Substitutions in a minibinder against the flagellar protein FlgN

Target, bacterial FlgN: MPDSPTLLDLFAEDIGHANQLLQLVDEEFQALERRELPVLQQLLGAKQPLMQQLERNGRARAEILREAGVSLDREGLARYARERADGAELLARGDELGELLERCQQANLRNGRIIRANQASTGSLLNILRGQDAPSLYDSRGGTASSSRQRPLSQA

Starting binder, 67 residues: SEEEALFAAYAYYRAADIDEDMSEEEVEEIIEKLEEILEEIDDDDPVGKLIVKDAIGSLKFFYKKIL

Computed backbone of the complex, before any changes:
């Protein structure tokens, strides 16, 4: 049976998913600060289905708006809602989800900053992964893929 | 170690996840590289797999800008 959820259904589901995601991202911050890798593993596992559901539902919302011939943004939602008896609720739910997703994004950025801070003190691993000290520069000539682990520590 | 390399890869791609100036092609290229890394991680390293899966999921989710 094809899935035909309403736009309100999609918003309501994702408000729940976004609240759960925000809680997981906040707990992730604590696990990162405390370097609790088993806890981090559990949290990352729980995040996966939430992010997948949010992505799928977001595509479904975009398709509804596209079929209605409006833009895929808040203005398009407002035009879509103008023709409907439930339009005020649509806008309120959309705004609520948007605010939750923005909070999720900010929490995710916070976690990214602590991850980067933890790596900055252990050497140039990030530069190597970004390709700026590319293996082709060192590995193709040196023959060993030390990956910036530095042979001086083992040689000195 | 493999754990430190995986953690650095995670940090790298999570940092890229917040770069609003990246083109769609750049994001897809990073995702493809992460998927290759995921395939190379041993089945006995579930933490490494989850870390890379989280990076992939985050790029797909946050890059597409949900309505």
């Amino acid at each position: 049976m094809p899935d035909s959820p309403t736009l309100l259904d999609l918003f309501a589901e994702d408000i729940g998913h976004a609240n759960q995601l925000l809680q997981l991202v906040d707990e992730e911050f604590q696990a990162l600060e405390r370097r609790e890798l088993p806890v981090l593993q559990q949290l990352l596992g729980a995040k996966q289905p939430l992010m997948q559901q949010l992505e799928r539902n977001g595509r479904a919302r975009a398709e509804i708006l596209r079929e209605a011939g409006v833009s895929l943004d808040r203005e398009g939602l407002a035009r879509y809602a103008r023709e409907r008896a439930d339009g005020a609720e649509l806008l309120a739910r959309g705004d609520e989800l948007g605010e939750l997703l923005e909070r999720c994004q900010q929490a995710n950025l916070r976690n990214g900053r602590i991850i980067r801070a933890n790596q900055a003190s252990t050497g140039s691993l990030l530069n190597i992964l970004r390709g700026q000290d590319a293996p082709s520069l060192y590995d193709s000539r040196g023959g060993t893929a030390s990956s910036s682990r530095q042979r001086p520590l083992s040689q000195a | 170690s493999e754990e430190e390399a995986l953690f650095a890869a995670y940090a790298y791609y999570r940092a890229a996840d917040i770069d609003e100036d990246m083109s769609e092609e750049e994001v897809e290229e990073i995702i493809e590289k992460l998927e290759e890394i995921l395939e190379e991680i041993d089945d006995d390293d579930p933490v490494g797999k989850l870390i890379v899966k989280d990076a992939i999921g985050s790029l797909k989710f946050f890059y597409k800008k949900i309505l």

The site was a largely helical face of FlgN, met by the binder's first and third helices. It combined hydrophobic side chains, including Leu44, Met51, Leu101 and Ile115, with polar ones such as Glu28, Lys47 and Asn108. All structures and binding outcomes here are predictions, with no measurements behind them. Each substitution was made in the binder and judged against the working design, meaning the best one up to that point.

Step 1. I18F replaced a first-helix isoleucine that only grazed the target's Leu109 and Arg116. In this variant, predicted recognition of the target was better, and it became the working design. Phe18 settled against Leu109, while the binder's Phe7 picked up FlgN's Leu37. The larger ring probably reached a hydrophobic surface that isoleucine could not cover.

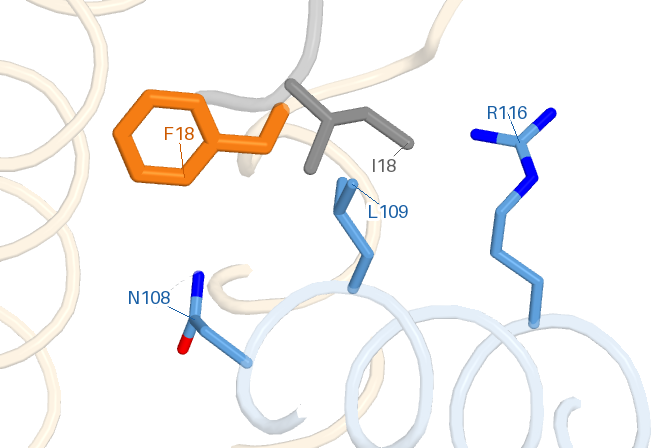
I18F near Asn108, Leu109 and Arg116, with the old side chain gray, the new one orange and target residues blue. In every panel, a dashed line is a polar contact in that particular model; some don't hold up in repeat predictions, and the text doesn't count them.

Step 2. R14K changed a first-helix arginine that formed a salt bridge with the target's Glu28, hydrogen-bonded to Asn108 and lay against Ile115, close to the like-charged Lys47. The model suggested lower affinity than before. Lys14 kept the other contacts but lost the salt bridge. Positive charge alone was apparently insufficient: arginine's longer, forked end may be needed to engage Glu28 and Asn108 together.

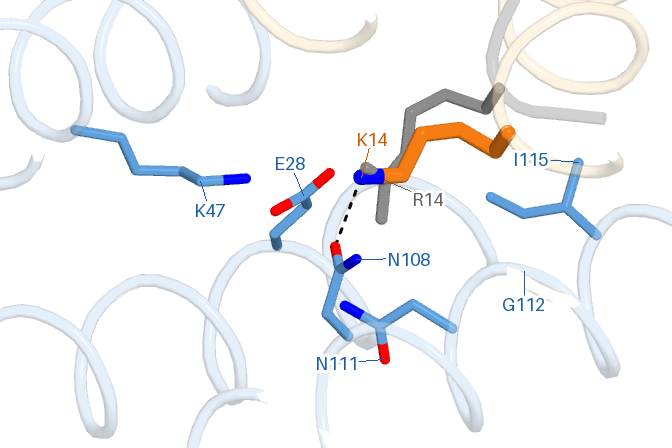
R14K among the target's Glu28, Lys47, Asn108 and Ile115.

Step 3. F18D put aspartate in place of the ring resting on the target's Leu109. The change hurt predicted binding, so Phe18 stayed. Asp18 found no lasting partner, and the binder moved, losing contacts with FlgN's Leu44 and Met51. A short, charged side chain was presumably a poor match for the leucine surface.

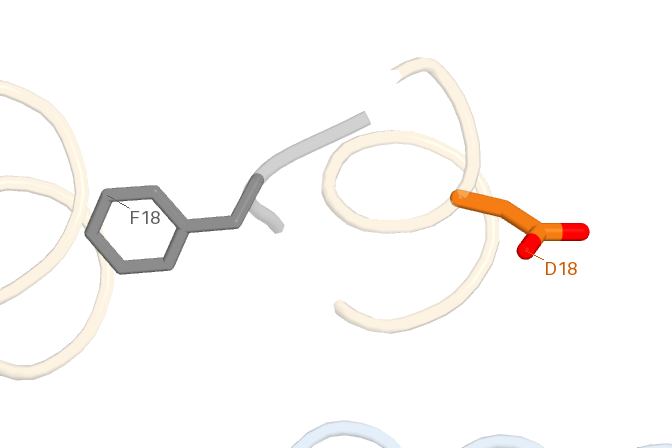
F18D, with the old binder overlaid on the new pose and no target residue near enough to draw.

Step 4. Y10T shortened a first-helix tyrosine that hydrogen-bonded to the target's Glu28 and nestled against Leu32, Leu40 and Leu44. It likely disfavored complex formation and was dropped. In the altered pose, Thr10 merely brushed Ile115, and the binder's Glu3 and Phe7 left FlgN's Leu37. Threonine also has a hydroxyl, but seemingly lacked both the reach and the broad nonpolar face required here.

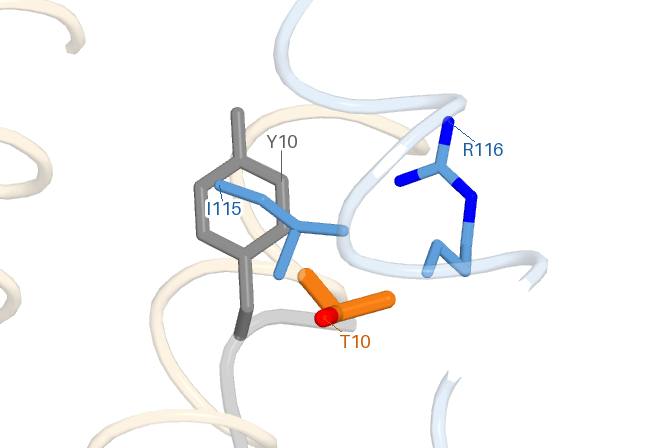
Y10T near the target's Ile115 and Arg116, with the old binder overlaid on the new pose.

Step 5. G48L added a side chain to a third-helix glycine with no consistent target contact. The result was predicted to be far tighter than the working design, and replaced it. Leu48 lay against the target's Arg141, and the binder repositioned, bringing Phe18 onto FlgN's Asn108 and Ile115 while giving up contacts with Leu125 and Leu126. Leucine favors a helix much more than glycine does, so a steadier third helix may have contributed alongside the new packing.

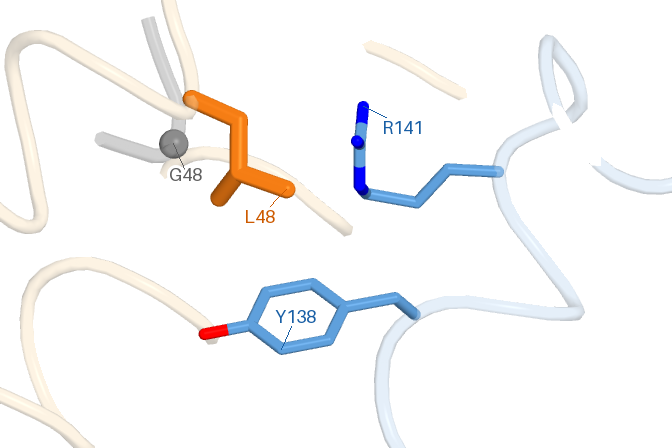
G48L beside the target's Tyr138 and Arg141.

Step 6. D45T changed an aspartate in the loop before the third helix, then salt-bridged to the target's Arg141. Computed recognition was much poorer, and Asp45 was retained. Thr45 had no regular partner, and the shifted binder lost Phe18's contact with FlgN's Ile115. The missing charge pair was a plausible cause, although an aspartate here might also stabilize the start of the helix.

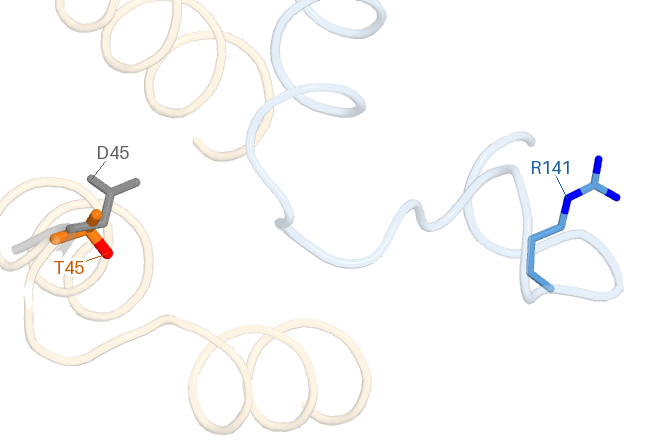
D45T with the target's Arg141.

Step 7. L50F enlarged a third-helix leucine seated against the target's Gln41, Leu44 and Gly45. The model put affinity far lower than before. Phe50 reached Leu37 and Leu40 as well as Gln41 and Leu44, but the pose changed, and the binder's Tyr10 lost both its Glu28 hydrogen bond and its Leu44 contact. The ring probably crowded a spot that leucine already filled.

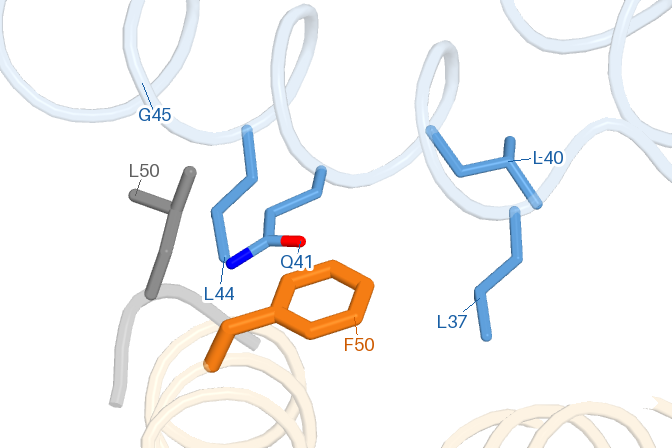
L50F against the target's Leu37, Leu40, Gln41, Leu44 and Gly45.

Step 8. D17K reversed the charge of a first-helix aspartate that hydrogen-bonded to the target's Asn108. This badly hurt predicted binding and was discarded. Lys17 held no stable contact, and the displaced binder lost packing against FlgN's Leu37, Ile115 and Gln119. Beyond the broken hydrogen bond, an extra positive charge one turn from the binder's Arg14 may have been unfavorable.

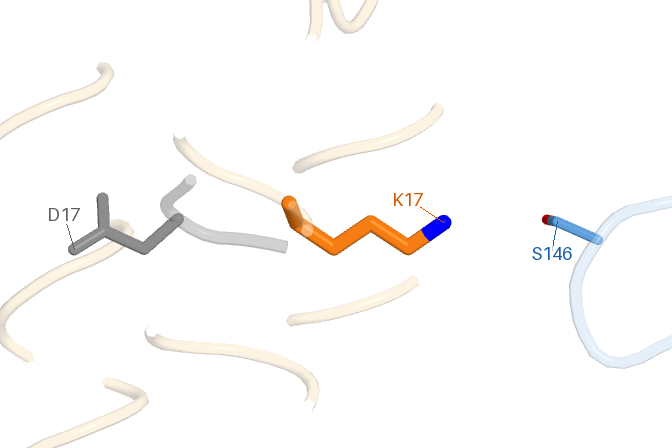
D17K near the target's Ser146, with the old binder overlaid on the new pose.

Step 9. R14Y put an aromatic ring in place of the arginine linking the target's Glu28 and Asn108. It likely disfavored complex formation, and strongly, so Arg14 stayed. Tyr14 lay against Gly112 and Arg116 instead, while the binder's Phe7 and Tyr10 came away from FlgN's Leu32. Without the polar links, the first helix apparently lost its placement.

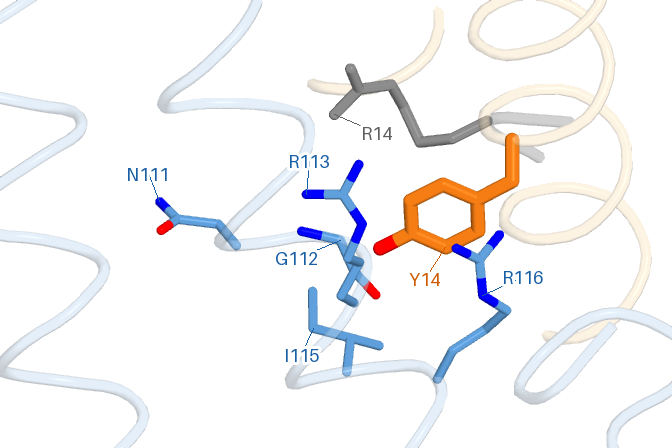
R14Y near the target's Gly112, Ile115 and Arg116, with the old binder overlaid on the new pose.

Step 10. A8T changed a first-helix alanine that by then had no persistent target contact. The variant was predicted to be far looser than the working design and was set aside. Thr8 found no partner either, though the pose moved. The contacts did not explain so large a drop; one possibility is that threonine's branching near the backbone suited the helix poorly.

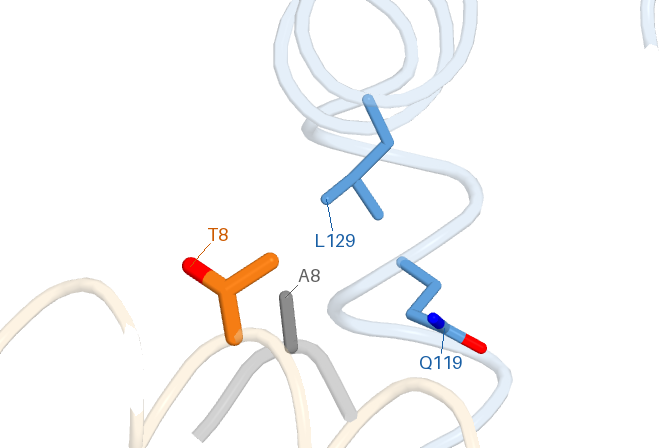
A8T near the target's Gln119 and Leu129.

Step 11. A11L enlarged a first-helix alanine that touched the target's Gln119. Modelled recognition was better, and this became the working design. Leu11 reached Ile115 and Asn118, and in the adjusted pose the binder's Arg14 regained Ile115 and Phe18 regained Leu109. Fuller hydrophobic coverage seemingly outweighed the losses, which included the hydrogen bond from the binder's Asp17 to Asn108. That bond alone was therefore unlikely to explain step 8.

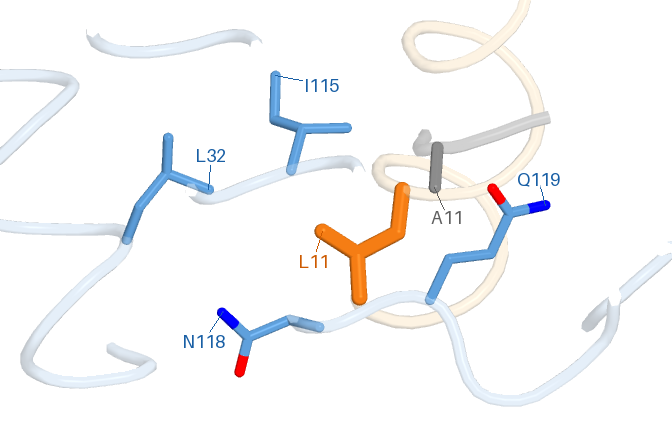
A11L among the target's Leu32, Ile115, Asn118 and Gln119.

Step 12. D42P placed proline at a loop aspartate that did not engage FlgN. The model left affinity about where it was, and the substitution was not kept. Pro42 also stayed clear of the target, suggesting that this position needed neither its charge nor much backbone freedom.

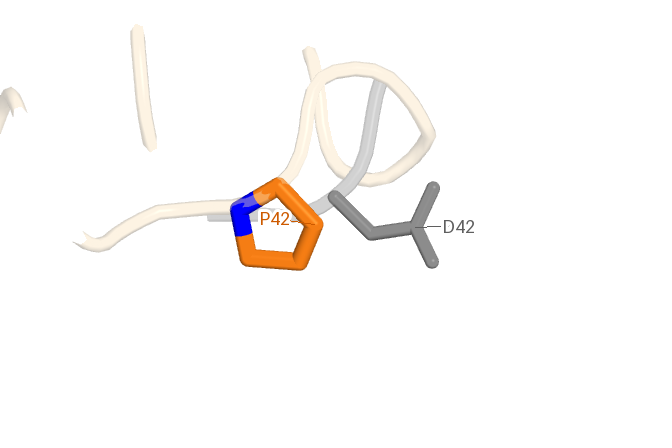
D42P, with no target residue close enough to be shown.

Step 13. S58V replaced a third-helix serine that lightly touched the target's Lys47 and Met51. It hurt predicted binding, so serine remained. Val58 did rest against Met51, but the binder shifted. The added contact did not account for the decline; a branched side chain may have been awkward in the helix or too bulky for the space.

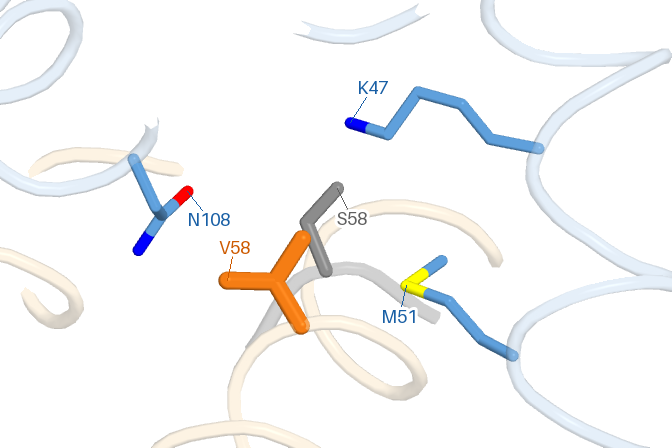
S58V near the target's Lys47, Met51 and Asn108.

Step 14. A5Y introduced a large ring at a first-helix alanine with no regular target partner. It likely left complex formation unaffected and was not carried forward. Tyr5 met Arg151 and Leu153 near FlgN's C-terminus, and the binder's Glu2 and Asp45 formed salt bridges with Arg151. That tail may be too mobile for such contacts to pay off.

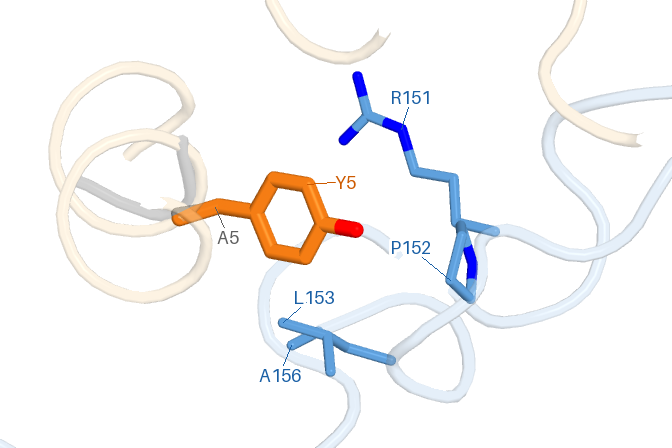
A5Y beside the target's Arg151, Pro152, Leu153 and Ala156.

Step 15. R14F swapped the arginine contacting the target's Glu28, Asn108 and Ile115 for a purely nonpolar ring. This was predicted to be far looser than the working design and was rejected. The binder moved, leaving Phe14 against Leu129, away from the original partners. Like lysine and tyrosine, phenylalanine failed to keep the Glu28 salt bridge, which pointed to that interaction as an anchor.

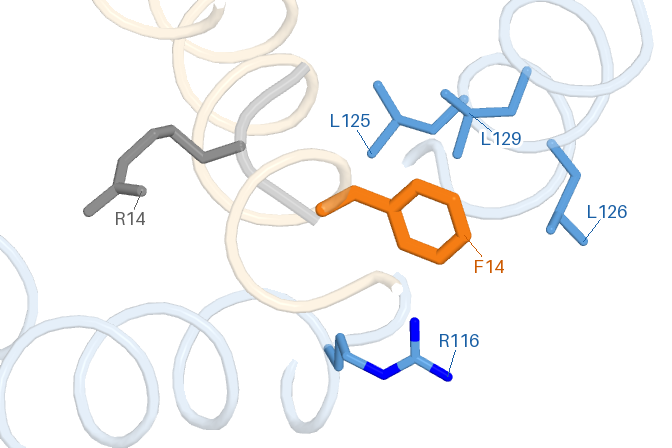
R14F near the target's Arg116, Leu125, Leu126 and Leu129, with the old binder overlaid on the new pose.

Step 16. A5M offered a long, flexible side chain in place of the non-contacting Ala5. Predicted recognition was essentially intact, and the working design stayed as it was. Met5 formed no lasting contact, while a change in pose cost Phe18 its backbone hydrogen bond with the target's Arg116. Together with A5Y, this suggested a tolerant, peripheral position.

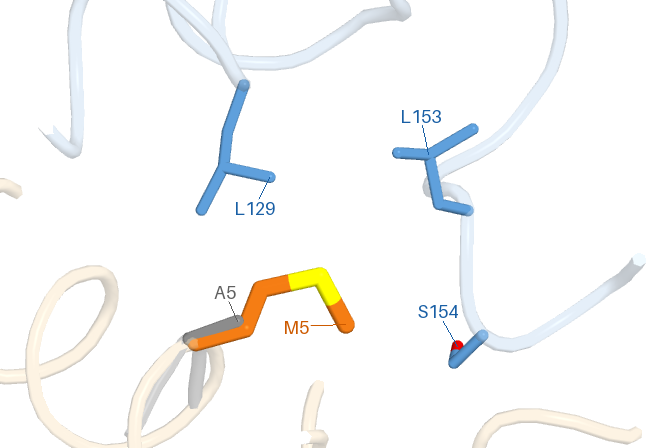
A5M near the target's Leu129, Leu153 and Ser154, with the old binder overlaid on the new pose.

Step 17. F62Y added a hydroxyl to a third-helix ring lying against the target's Cys104, Gln105 and Asn108. The model suggested roughly unchanged affinity, so Phe62 was retained. Tyr62 kept the same partners despite a shift in pose. The ring presumably did the work, with the hydroxyl accommodated but adding little.

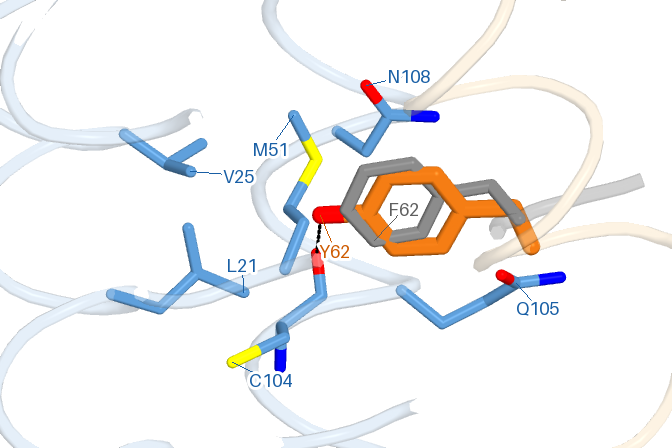
F62Y among the target's Cys104, Gln105, Asn108 and Met51.

Step 18. F18L trimmed a ring that by then covered the target's Asn108, Leu109, Gly112 and Ile115, with a backbone hydrogen bond to Arg116. The substitution hurt predicted binding and was dropped. In the shifted pose, Leu18 kept only Gly112 and the hydrogen bond. Since isoleucine and aspartate had also trailed phenylalanine, this patch appeared to reward a broad, flat hydrophobic face.

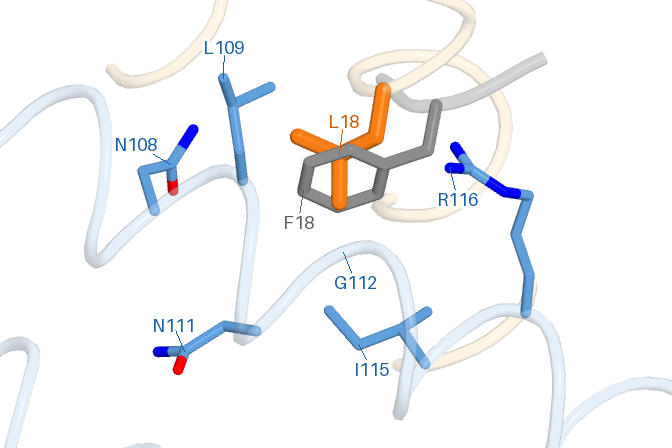
F18L against the target's Asn108, Leu109, Gly112, Ile115 and Arg116.

The best design overall came from step 11 and carried A11L, I18F and G48L. It was predicted to bind far better than the start, with a confidently modelled interface.

Final binder: SEEEALFAAYLYYRAADFDEDMSEEEVEEIIEKLEEILEEIDDDDPVLKLIVKDAIGSLKFFYKKIL

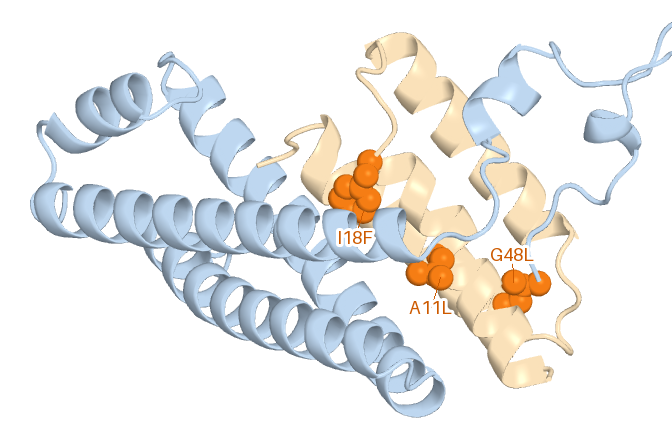
The final complex, with FlgN pale blue, the binder pale orange and the side chains that differ from the start as orange spheres.

For this target, the predictions favored a polar anchor flanked by well-fitted hydrophobic side chains. On the binder's first helix, that meant Arg14 linking FlgN's Glu28 and Asn108, and Tyr10 bonding to Glu28 while covering Leu32, Leu40 and Leu44. Leu11 and Phe18 supplied nonpolar bulk over the target's Ile115 and its neighbors.

On the third helix, the models preferred leucine to phenylalanine at position 50, against FlgN's Gln41 and Leu44, and accepted either phenylalanine or tyrosine at 62. Leucine beat glycine at 48, yet had no consistent target contact in the final model, so its benefit may have been structural. The binder's Asp54 paired with the target's Lys47, and its Phe61 lay against Leu21, Met51 and Leu54, but neither was varied.

The predictions argued against replacing binder Arg14, shrinking Tyr10 or Phe18, swapping Asp17 for lysine or Asp45 for threonine, and putting the branched threonine at 8 or valine at 58. Positions 5 and 42 tolerated the changes tried, and extra contacts with FlgN's C-terminal tail brought no computed gain.